Client: The site on HypC, a hydrogenase assembly protein from Clostridium, mixes greasy leucine, isoleucine and phenylalanine side chains with acidic ones. How does an antibody cover the first kind without burying the second unpaired?

Consultant: That is the problem for this Fv. The structures and outcomes we discuss are all computed, with each design judged at its modelled interface, and nothing is measured.

Client: The target sequence is MCLAVSGKILELKESSAVVDIGNIKMKVDISLIDEAKEGDYILIHGGFGIQKVDEEYHSFLQETIDQIYYEFEGGPNA

The starting Fv, numbered sequentially along each chain, is VH: EVQLQQSGPELVKPGASVKMSCKASGYSDDLNMMHWVKQKPGQGLEWIGYIIIDYDIIKYNEKFKGKATLTSDKSSSTAYMELSSLTSEDSAVYYCARGAHLEYWGQGTLVTVSA VL: DIVMTQSPATLSVTPGDRVSLSCRASQSIGNNLHWYRQKSHESPRLLIKYASESVSGIPSRFSGSGSGSDFTLSINSVEPEDVGVYYCQNTHNGRFTFGSGTKLEIK

Computed backbone of the complex, before any changes:
């Protein structure tokens, strides 16, 4: 099972961008993204941006990743 | 190493449809992205479109919208292309190619449209 | 759409020659230009990505240069196995456009 994450484009370069993924900055290949702009949210897999997403979808993915973190760490409900 | 195995040659009549397959095998951590490329006999390469199999994200060359339909089967790592309303202009070798930079290519599927 | 123009259409050379193949894009595509070789009766093979980035398994005699709209594939010393058709390809904004090709022949 492949897990995609999303992030916000902070800075554009020729074929790549610096993307904020949960407060981690990563260099992502954006050659597949049509008219990428700073502030866009993109879905990322395998080091590639594969599609633009809206902020609502980004928030949903972030919540999903946070839930995985809680399950792996045993959850901080204690 | 990724290997791409395409379905065998097709001899079809004008007006019919044909559906071909491209099955990926071998280990890879890269994007599960499959392109399709047309090459008429003695001519160059023409990009048809791609599908990102795990996300069912599809993009077509405008020239092939309505002609080509891309689908996939995630469980078998197989991509499909259907060509409709065939004419002699559709006679070509059709390649599948995997990866964002078309790193791996299948052997091609020959389609011959003949009355 | 972006038109990719390759020149020359055919290039006849002697083994050992240094050759340069030209590709021009109808508008600026940054470094989103890739090179392929197709030998007779074979599938294409990726040689260079992002105008100048090397690809694993490709002999070092192949190199690429250029950016924007003018690009060059260089073969430092042509070998008999290099016979084939060379295609450039644009990928800017997810638009995958191949050039018309340059056929490389050995004299």
């Amino acid at each position: 099972m492949c897990l995609a994450v999303s992030g916000k484009i902070l800075e554009l370069k020729e074929s790549s961008a610096v993307v904020d993924i949960g407060n981690i900055k990563m260099k992502v290949d954006i050659s597949l993204i049509d008219e990428a702009k700073e502030g866009d949210y993109i879905l990322i897999h395998g080091g590639f941006g594969i599609q633009k997403v809206d902020e609502e979808y980004h928030s949903f993915l972030q919540e999903t990743i946070d839930q995985i973190y809680y399950e792996f760490e045993g959850g901080p409900n204690a | 190493e990724v290997q791409l195995q395409q379905s065998g040659p097709e001899l079809v009549k004008p007006g019919a449809s044909v559906k071909m397959s491209c099955k990926a095998s071998g280990y890879s951590d890269d994007l599960n992205m499959m392109h399709w490329v047309k090459q008429k006999p003695g001519q160059g390469l023409e990009w048809i479109g791609y599908i990102i199999i795990d996300y069912d994200i599809i993009k077509y060359n405008e020239k092939f919208k309505g002609k080509a339909t891309l689908t996939s089967d995630k469980s078998s790592s197989t991509a499909y292309m259907e060509l409709s309303s065939l004419t002699s202009e559709d006679s070509a070798v059709y390649y599948c190619a995997r990866g964002a930079h078309l790193e791996y290519w299948g052997q091609g599927t020959l389609v011959t449209v003949s009355a | 759409d972006i038109v990719m123009t390759q020149s020359p259409a055919t290039l006849s050379v002697t083994p050992g020659d240094r050759v340069s193949l030209s590709c021009r894009a109808s508008q600026s595509i940054g470094n989103n230009l890739h090179w392929y070789r197709q030998k007779s009766h074979e599938s294409p093979r990726l040689l260079i990505k992002y105008a100048s980035e090397s690809v694993s398994g490709i002999p070092s005699r192949f190199s690429g240069s250029g950016s924007g709209s003018d690009f060059t594939l260089s073969i430092n010393s042509v070998e008999p196995e290099d016979v084939g058709v060379y295609y450039c390809q644009n990928t800017h904004n997810g638009r995958f456009t191949f050039g018309s090709g340059t056929k490389l022949e050995i004299k």

I'll begin with heavy-chain Tyr55Asn/Ala100Leu. Tyr55 lies against the target's Ala4, His45 and Ile50, hydrogen bonding to the histidine, and Ala100 meets target Phe48. How does the pair fare?

Consultant: It is a far poorer predicted binder, so the starting design remains the current lead. The model cannot place this variant reliably on the target. Losing a broad ring or crowding Phe48 could each be responsible.

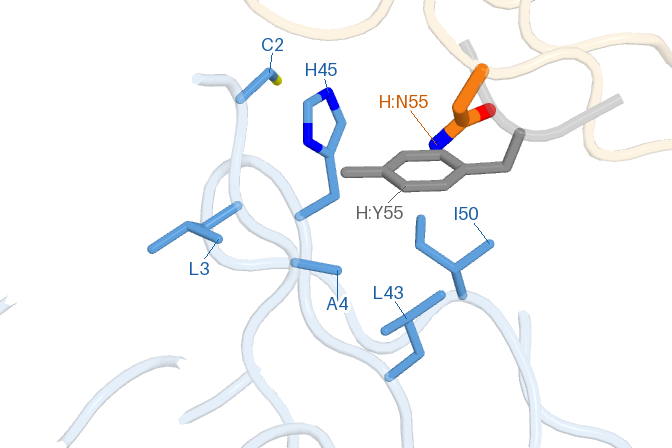
Heavy-chain Tyr55Asn near target Ala4, His45 and Ile50, with the old side chain gray, the new one orange and target residues blue. Here and below, any dashes link polar atoms that lie close in one sampled model; some don't hold up in repeat predictions, and the text doesn't count them.

Client: What about light-chain His92Lys, in CDR-L3? The histidine has no consistent contact with the target.

Consultant: That is a predicted gain, and the variant becomes the current lead. Lysine only grazes target Ser31, but neighboring light-chain Asn93 gains a backbone-to-backbone hydrogen bond with that serine. The benefit may come from how the loop sits, and a positive charge may also suit this acidic region.

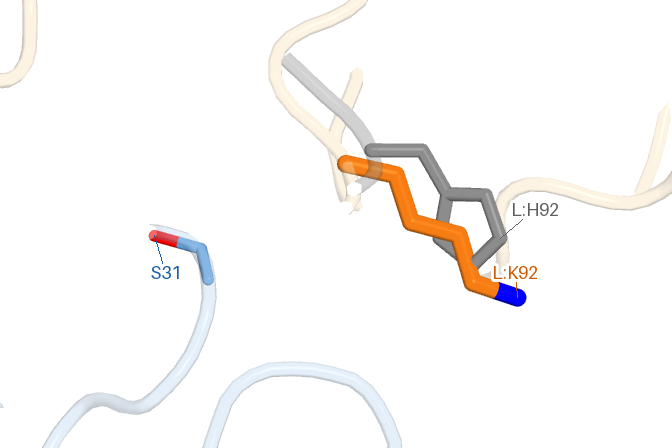
Light-chain His92Lys beside target Ser31.

Client: Heavy-chain Ile52 in CDR-H2 rests on target Ile50. What does Ile52Pro do?

Consultant: It comes out far behind in the prediction, with no dependable binding arrangement to inspect. Proline restricts the backbone and removes an amide hydrogen, so it may distort the loop as well as give up the nonpolar contact.

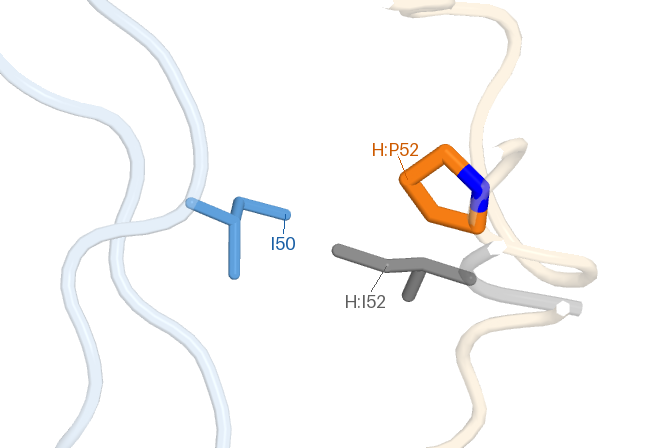
Heavy-chain Ile52Pro beside target Ile50.

Client: And heavy-chain Ile57Gly? That isoleucine touches target Ile50 and Gln51.

Consultant: The substitution is expected to hurt. Glycine makes no lasting contact, and heavy-chain Tyr55 loses touch with target Ala4. The isoleucine probably both covers the target strand and steadies its own loop.

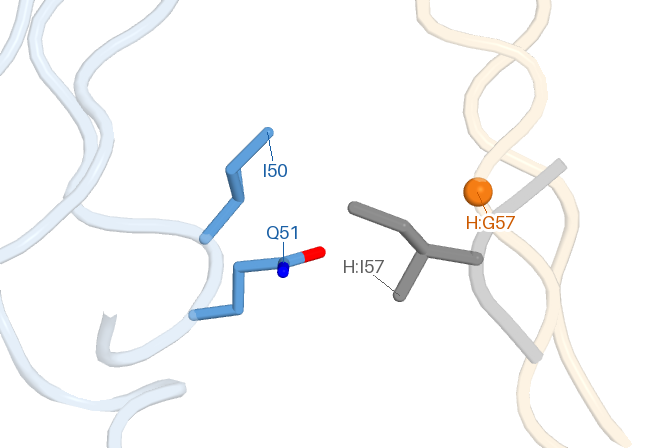
Heavy-chain Ile57Gly with target Ile50 and Gln51.

Client: In the current lead, heavy-chain Tyr55 contacts target Ala4, Leu43, His45 and Ile50, and still hydrogen bonds to His45. What happens with Tyr55Trp?

Consultant: It is predicted to be neutral and is not kept. Tryptophan covers the same residues without the hydrogen bond, while heavy-chain Asp54 picks up target Cys2. This suggests that an aromatic surface matters more here than the hydroxyl does.

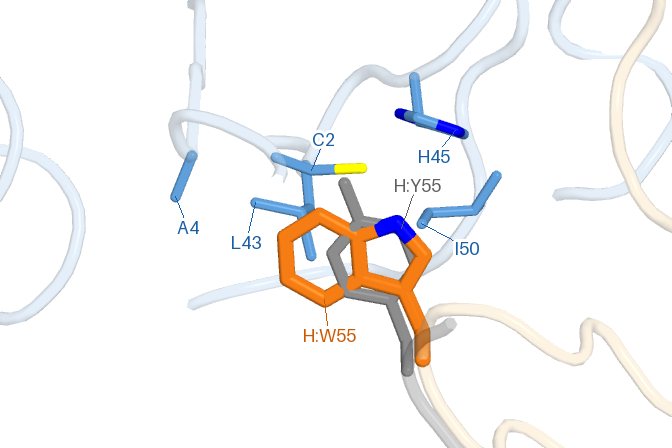
Heavy-chain Tyr55Trp among target Cys2, Ala4, Leu43, His45 and Ile50.

Client: Light-chain Phe96 sits against target Leu32. How about Phe96Arg?

Consultant: The prediction is about level, so phenylalanine stays. Arginine trades the Leu32 contact for a hydrogen bond to the target's Ser31 backbone. Heavy-chain Tyr50 now meets Leu32, and light-chain Asn32 engages target Glu14 and Ser15. However, light-chain Asn93 loses its contacts with target Ser31 and Asp34, and light-chain Arg95 loses a salt bridge to Asp34. The gains and losses appear to cancel.

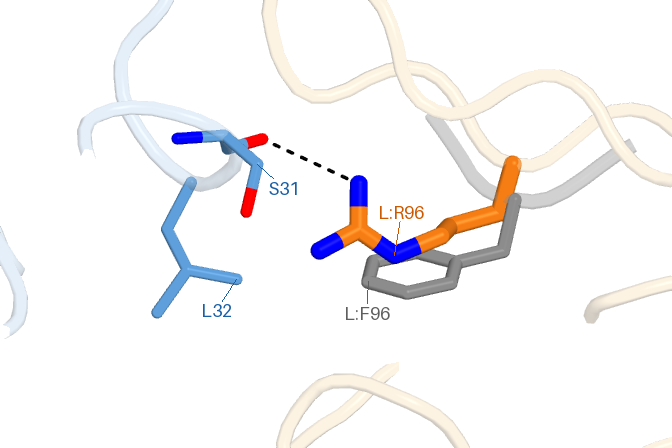
Light-chain Phe96Arg near target Ser31 and Leu32.

Client: Suppose heavy-chain Tyr55Ile comes with light-chain Asn93Glu. The tyrosine covers the patch around target His45. The asparagine touches target Asp34 and hydrogen bonds to the backbone at Ser31 and Glu35.

Consultant: Together they give a predicted loss. Isoleucine keeps target His45 and Ile50 but misses Ala4 and Leu43. Glutamate retains the Ser31 bond and touches Ile33, but loses the Glu35 bond and brings its negative charge close to Asp34. Light-chain Tyr50 also leaves target Ser15. Reduced coverage and charge repulsion are both plausible causes, and this pair cannot separate them.

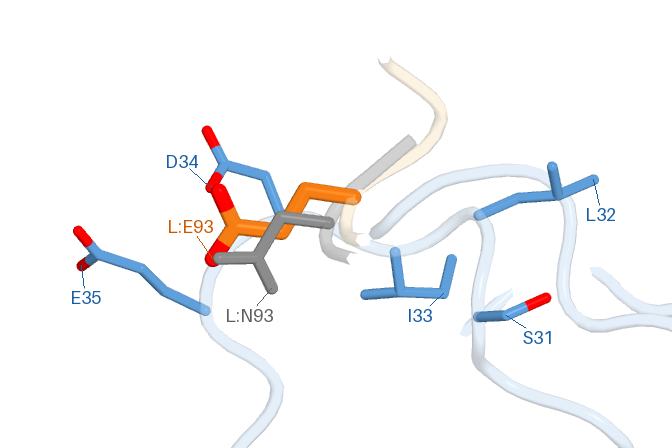
Light-chain Asn93Glu alongside the target stretch from Ser31 to Glu35.

Client: What if that same light-chain residue, with its contacts to target Ser31, Asp34 and Glu35, changes alone as Asn93Gly?

Consultant: Expect essentially no change in predicted binding, and the current lead stands. Glycine gives up Asp34 and Glu35 but preserves the backbone bond to Ser31. The main chain seems to do the useful work at this position.

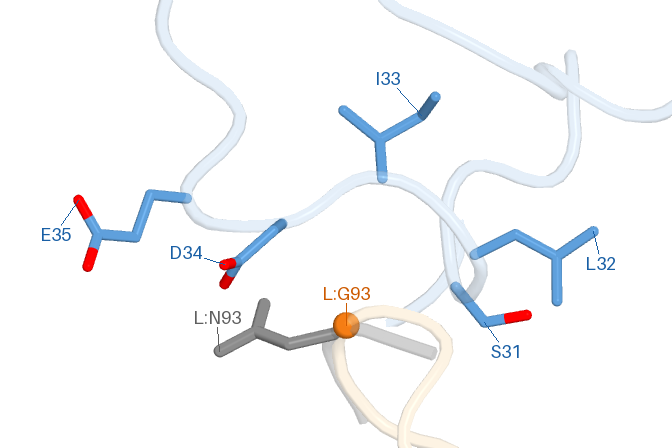
Light-chain Asn93Gly with target Ser31, Asp34 and Glu35.

Client: How does heavy-chain Tyr55Phe/Ala100Pro do? The tyrosine has its packing and its bond to target His45, and the alanine, in CDR-H3, touches target Phe48.

Consultant: This variant is a better predicted binder, and both substitutions enter the current lead. Phenylalanine lies on target Ala4, His45 and Ile50, without the Leu43 contact or the hydrogen bond, and proline holds the Phe48 contact. A less polar ring may suit the patch, and proline may stiffen its loop, but neither can be credited alone.

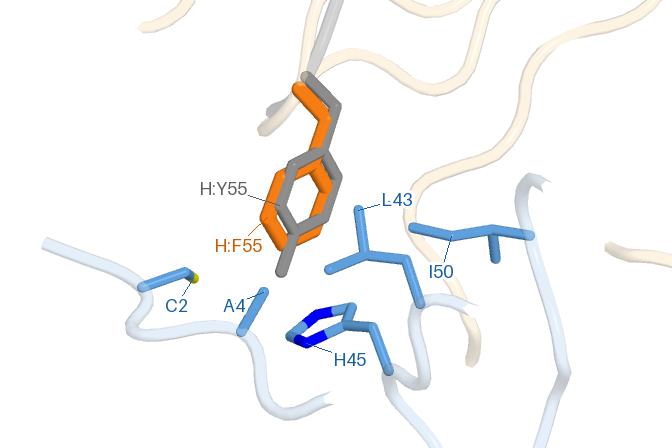
Heavy-chain Tyr55Phe with target Cys2, Ala4, Leu43, His45 and Ile50.

Client: Heavy-chain Tyr50 only brushes target Leu32. What is the verdict on Tyr50Phe?

Consultant: It is predicted to be deleterious. Phenylalanine has no regular contact with the target. So faint an original contact hardly explains the loss, though the hydroxyl might help organize the antibody's own surface.

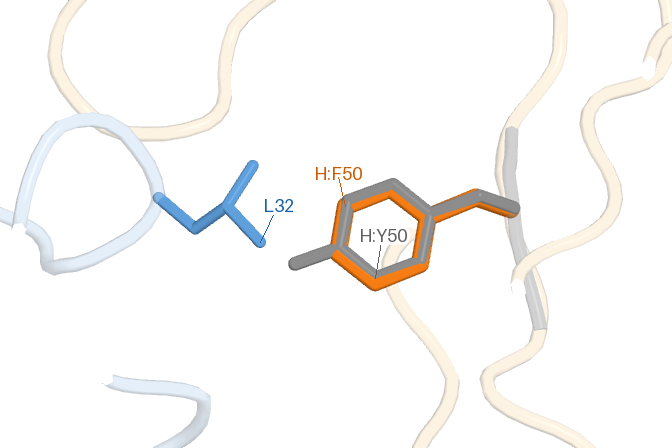
Heavy-chain Tyr50Phe near target Leu32.

Client: Now take heavy-chain Asp54Phe with light-chain Asn32Ser. The aspartate lies against target Cys2, and the asparagine against target Ser15.

Consultant: The pair comes out behind in the prediction. Phenylalanine still meets only Cys2, serine scarcely reaches Ser15, and heavy-chain Leu31 adds a contact with target Gly46. The ring may be left largely exposed, or the shorter serine may loosen the light chain's hold.

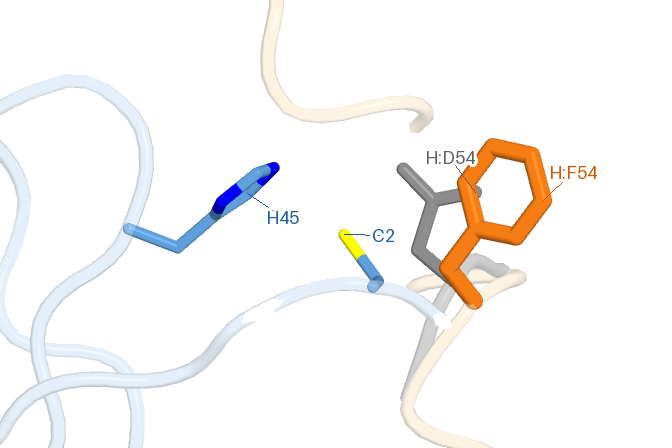
Heavy-chain Asp54Phe near target Cys2 and His45.

Client: Light-chain Thr91 makes a glancing contact with target Ser31. What about Thr91Val?

Consultant: It is expected to help, and it joins the current lead. Valine touches Ser31 just as lightly, so the contacts offer no explanation. Replacing a hydroxyl with a methyl group keeps the branched shape and may improve packing inside the antibody.

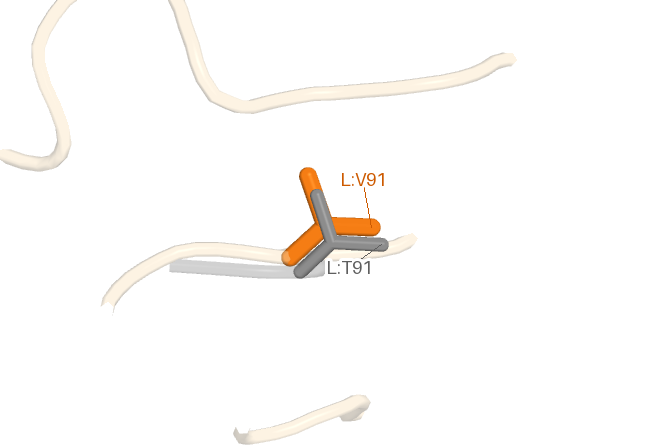
Light-chain Thr91Val, with no target residue near enough to be drawn.

Client: Heavy-chain Leu31, in CDR-H1, spans target His45, Phe48 and Ile50, while light-chain Phe96 meets target Leu32. What follows from heavy-chain Leu31Val with light-chain Phe96Asn?

Consultant: That makes a poorer predicted binder. Valine touches His45, Gly46 and Phe48 but not Ile50, and asparagine finds no steady partner. Light-chain Asn31 gains a backbone hydrogen bond to target Glu14, apparently too little to compensate. Either shortened side chain could be the cause. Arginine at light-chain position 96 at least supplies a replacement contact, which asparagine does not.

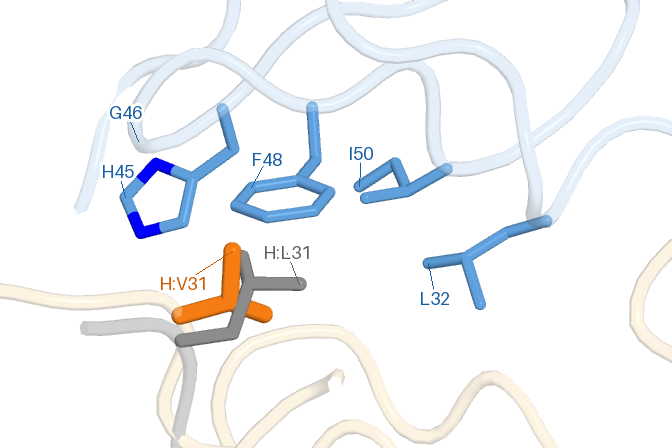
Heavy-chain Leu31Val among target Leu32, His45, Gly46, Phe48 and Ile50.

Client: And heavy-chain Leu31Ser with light-chain Val91Gly? The leucine has those same nonpolar contacts, and the valine skims target Ser31.

Consultant: The predicted loss is large. Serine retains only a faint touch on target His45, while glycine remains marginally in contact with Ser31. Uncovering Phe48 and Ile50 is a likely cost, although glycine could also loosen CDR-L3.

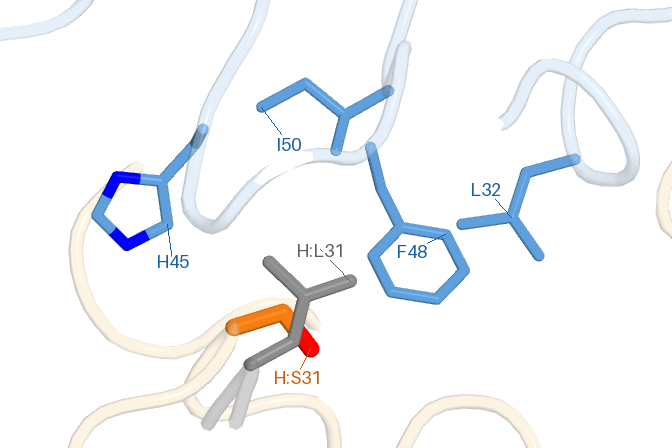
Heavy-chain Leu31Ser with target Leu32, His45, Phe48 and Ile50.

Client: Heavy-chain His101 is just within reach of target Phe48 in the current lead. How does His101Phe compare?

Consultant: It comes out ahead in the prediction and is carried forward. The new ring makes a full contact with Phe48. Phenylalanine is larger and less polar than histidine, so it probably covers that aromatic side chain while costing less to remove from water.

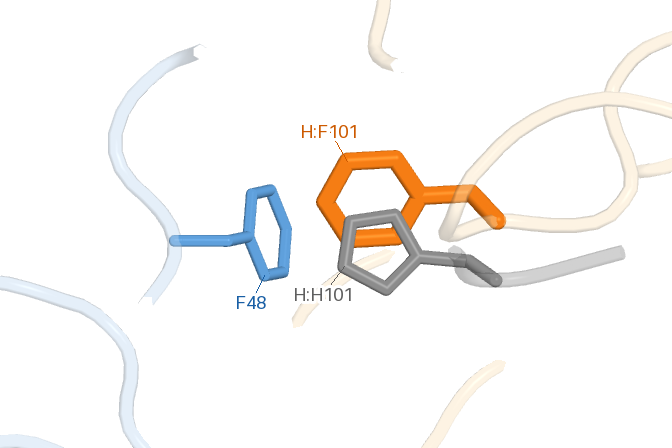
Heavy-chain His101Phe beside target Phe48.

Client: Light-chain Gly94 forms a backbone-to-backbone hydrogen bond with target Ser31. What does Gly94Pro bring?

Consultant: It is predicted to be strongly deleterious. Proline touches target Asp34, but the Ser31 bond is gone. Light-chain Ser28 and Gly30 lose their bonds to target Glu14, and light-chain Val91 leaves Ser31. New contacts form, from light-chain Asn31 to Glu14 and from light-chain Tyr50 to target Ser15 and Ser31. Proline has no amide hydrogen and cannot adopt many of glycine's conformations, so it likely breaks the backbone pairing and shifts the light chain.

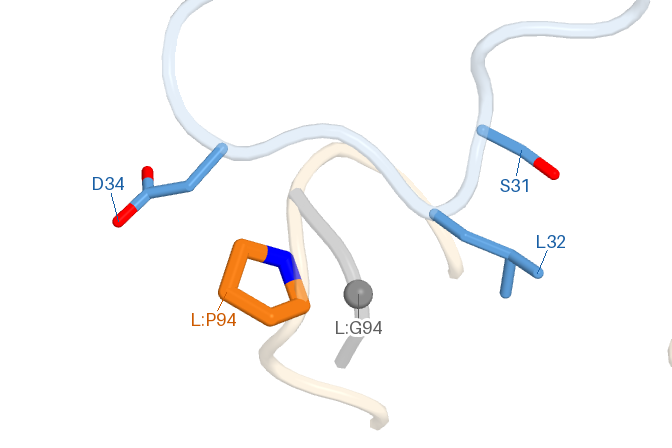
Light-chain Gly94Pro with target Ser31, Leu32 and Asp34.

Client: Consider heavy-chain Met33Ala with light-chain Tyr50Arg. The methionine rests against target Leu32, and the tyrosine hydrogen bonds to target Asp29.

Consultant: This combination is expected to hurt. Arginine forms a salt bridge with Asp29, but alanine no longer reaches Leu32. An exposed salt bridge often adds little because water competes for both charges, so it may not repay the lost packing. The effect of either substitution alone is unknown.

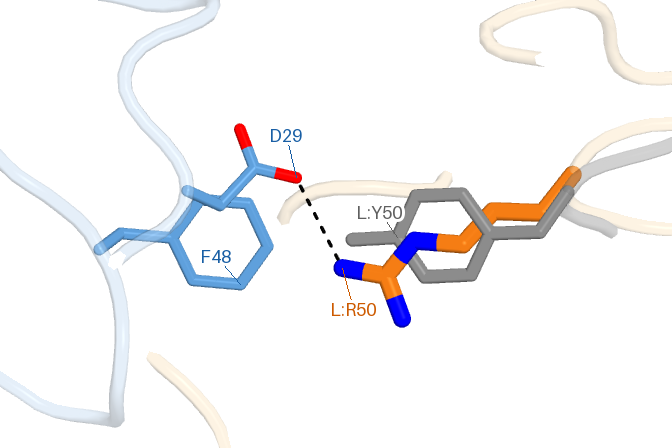
Light-chain Tyr50Arg near target Asp29 and Phe48.

Client: Which design is best overall?

Consultant: The one carrying heavy-chain Tyr55Phe/Ala100Pro/His101Phe and light-chain Thr91Val/His92Lys. It is a far better predicted binder than the starting design, and its interface is modelled with confidence.

Its sequence is VH: EVQLQQSGPELVKPGASVKMSCKASGYSDDLNMMHWVKQKPGQGLEWIGYIIIDFDIIKYNEKFKGKATLTSDKSSSTAYMELSSLTSEDSAVYYCARGPFLEYWGQGTLVTVSA VL: DIVMTQSPATLSVTPGDRVSLSCRASQSIGNNLHWYRQKSHESPRLLIKYASESVSGIPSRFSGSGSGSDFTLSINSVEPEDVGVYYCQNVKNGRFTFGSGTKLEIK

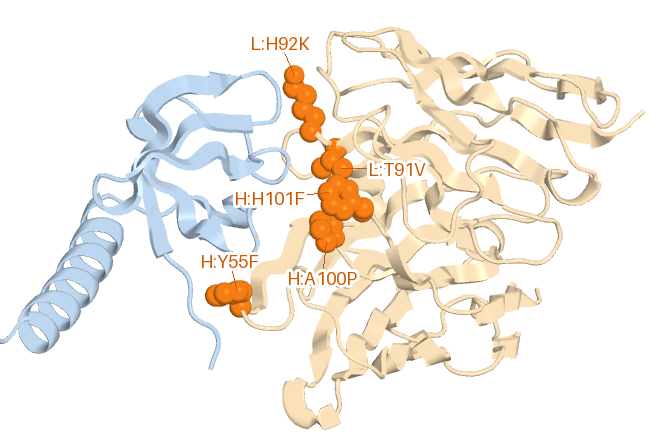
The whole final complex, with the target pale blue, the binder pale orange and side chains that differ from the start as orange spheres.

Client: So what does this target want from a binder?

Consultant: The predictions favor nonpolar cover from the heavy chain over the target's His45, Phe48 and Ile50. That means an aromatic ring at heavy-chain position 55, with no need for a hydroxyl, and substantial aliphatic side chains like Leu31, Ile52 and Ile57. Heavy-chain Pro100 and Phe101 meet Phe48, with the clearer evidence for Phe101. Target Leu32 is covered by heavy-chain Met33 and Tyr50 and by light-chain Phe96, where arginine is also tolerated.

From the light chain they favor backbone pairing with target Ser31 through positions 93 and 94, with glycine kept at 94 and Val91 and Lys92 nearby. Hydrogen bonds from light-chain Ser28 and Gly30 to target Glu14, and from light-chain Tyr50 to target Asp29, give those acids partners.

The predictions argue against proline at heavy-chain 52 or light-chain 94, and against removing the heavy-chain Tyr50 hydroxyl or the Ile57 side chain. Shrinking the other nonpolar contacts or placing an acid beside target Asp34 also looks unfavorable, though that evidence comes from paired substitutions.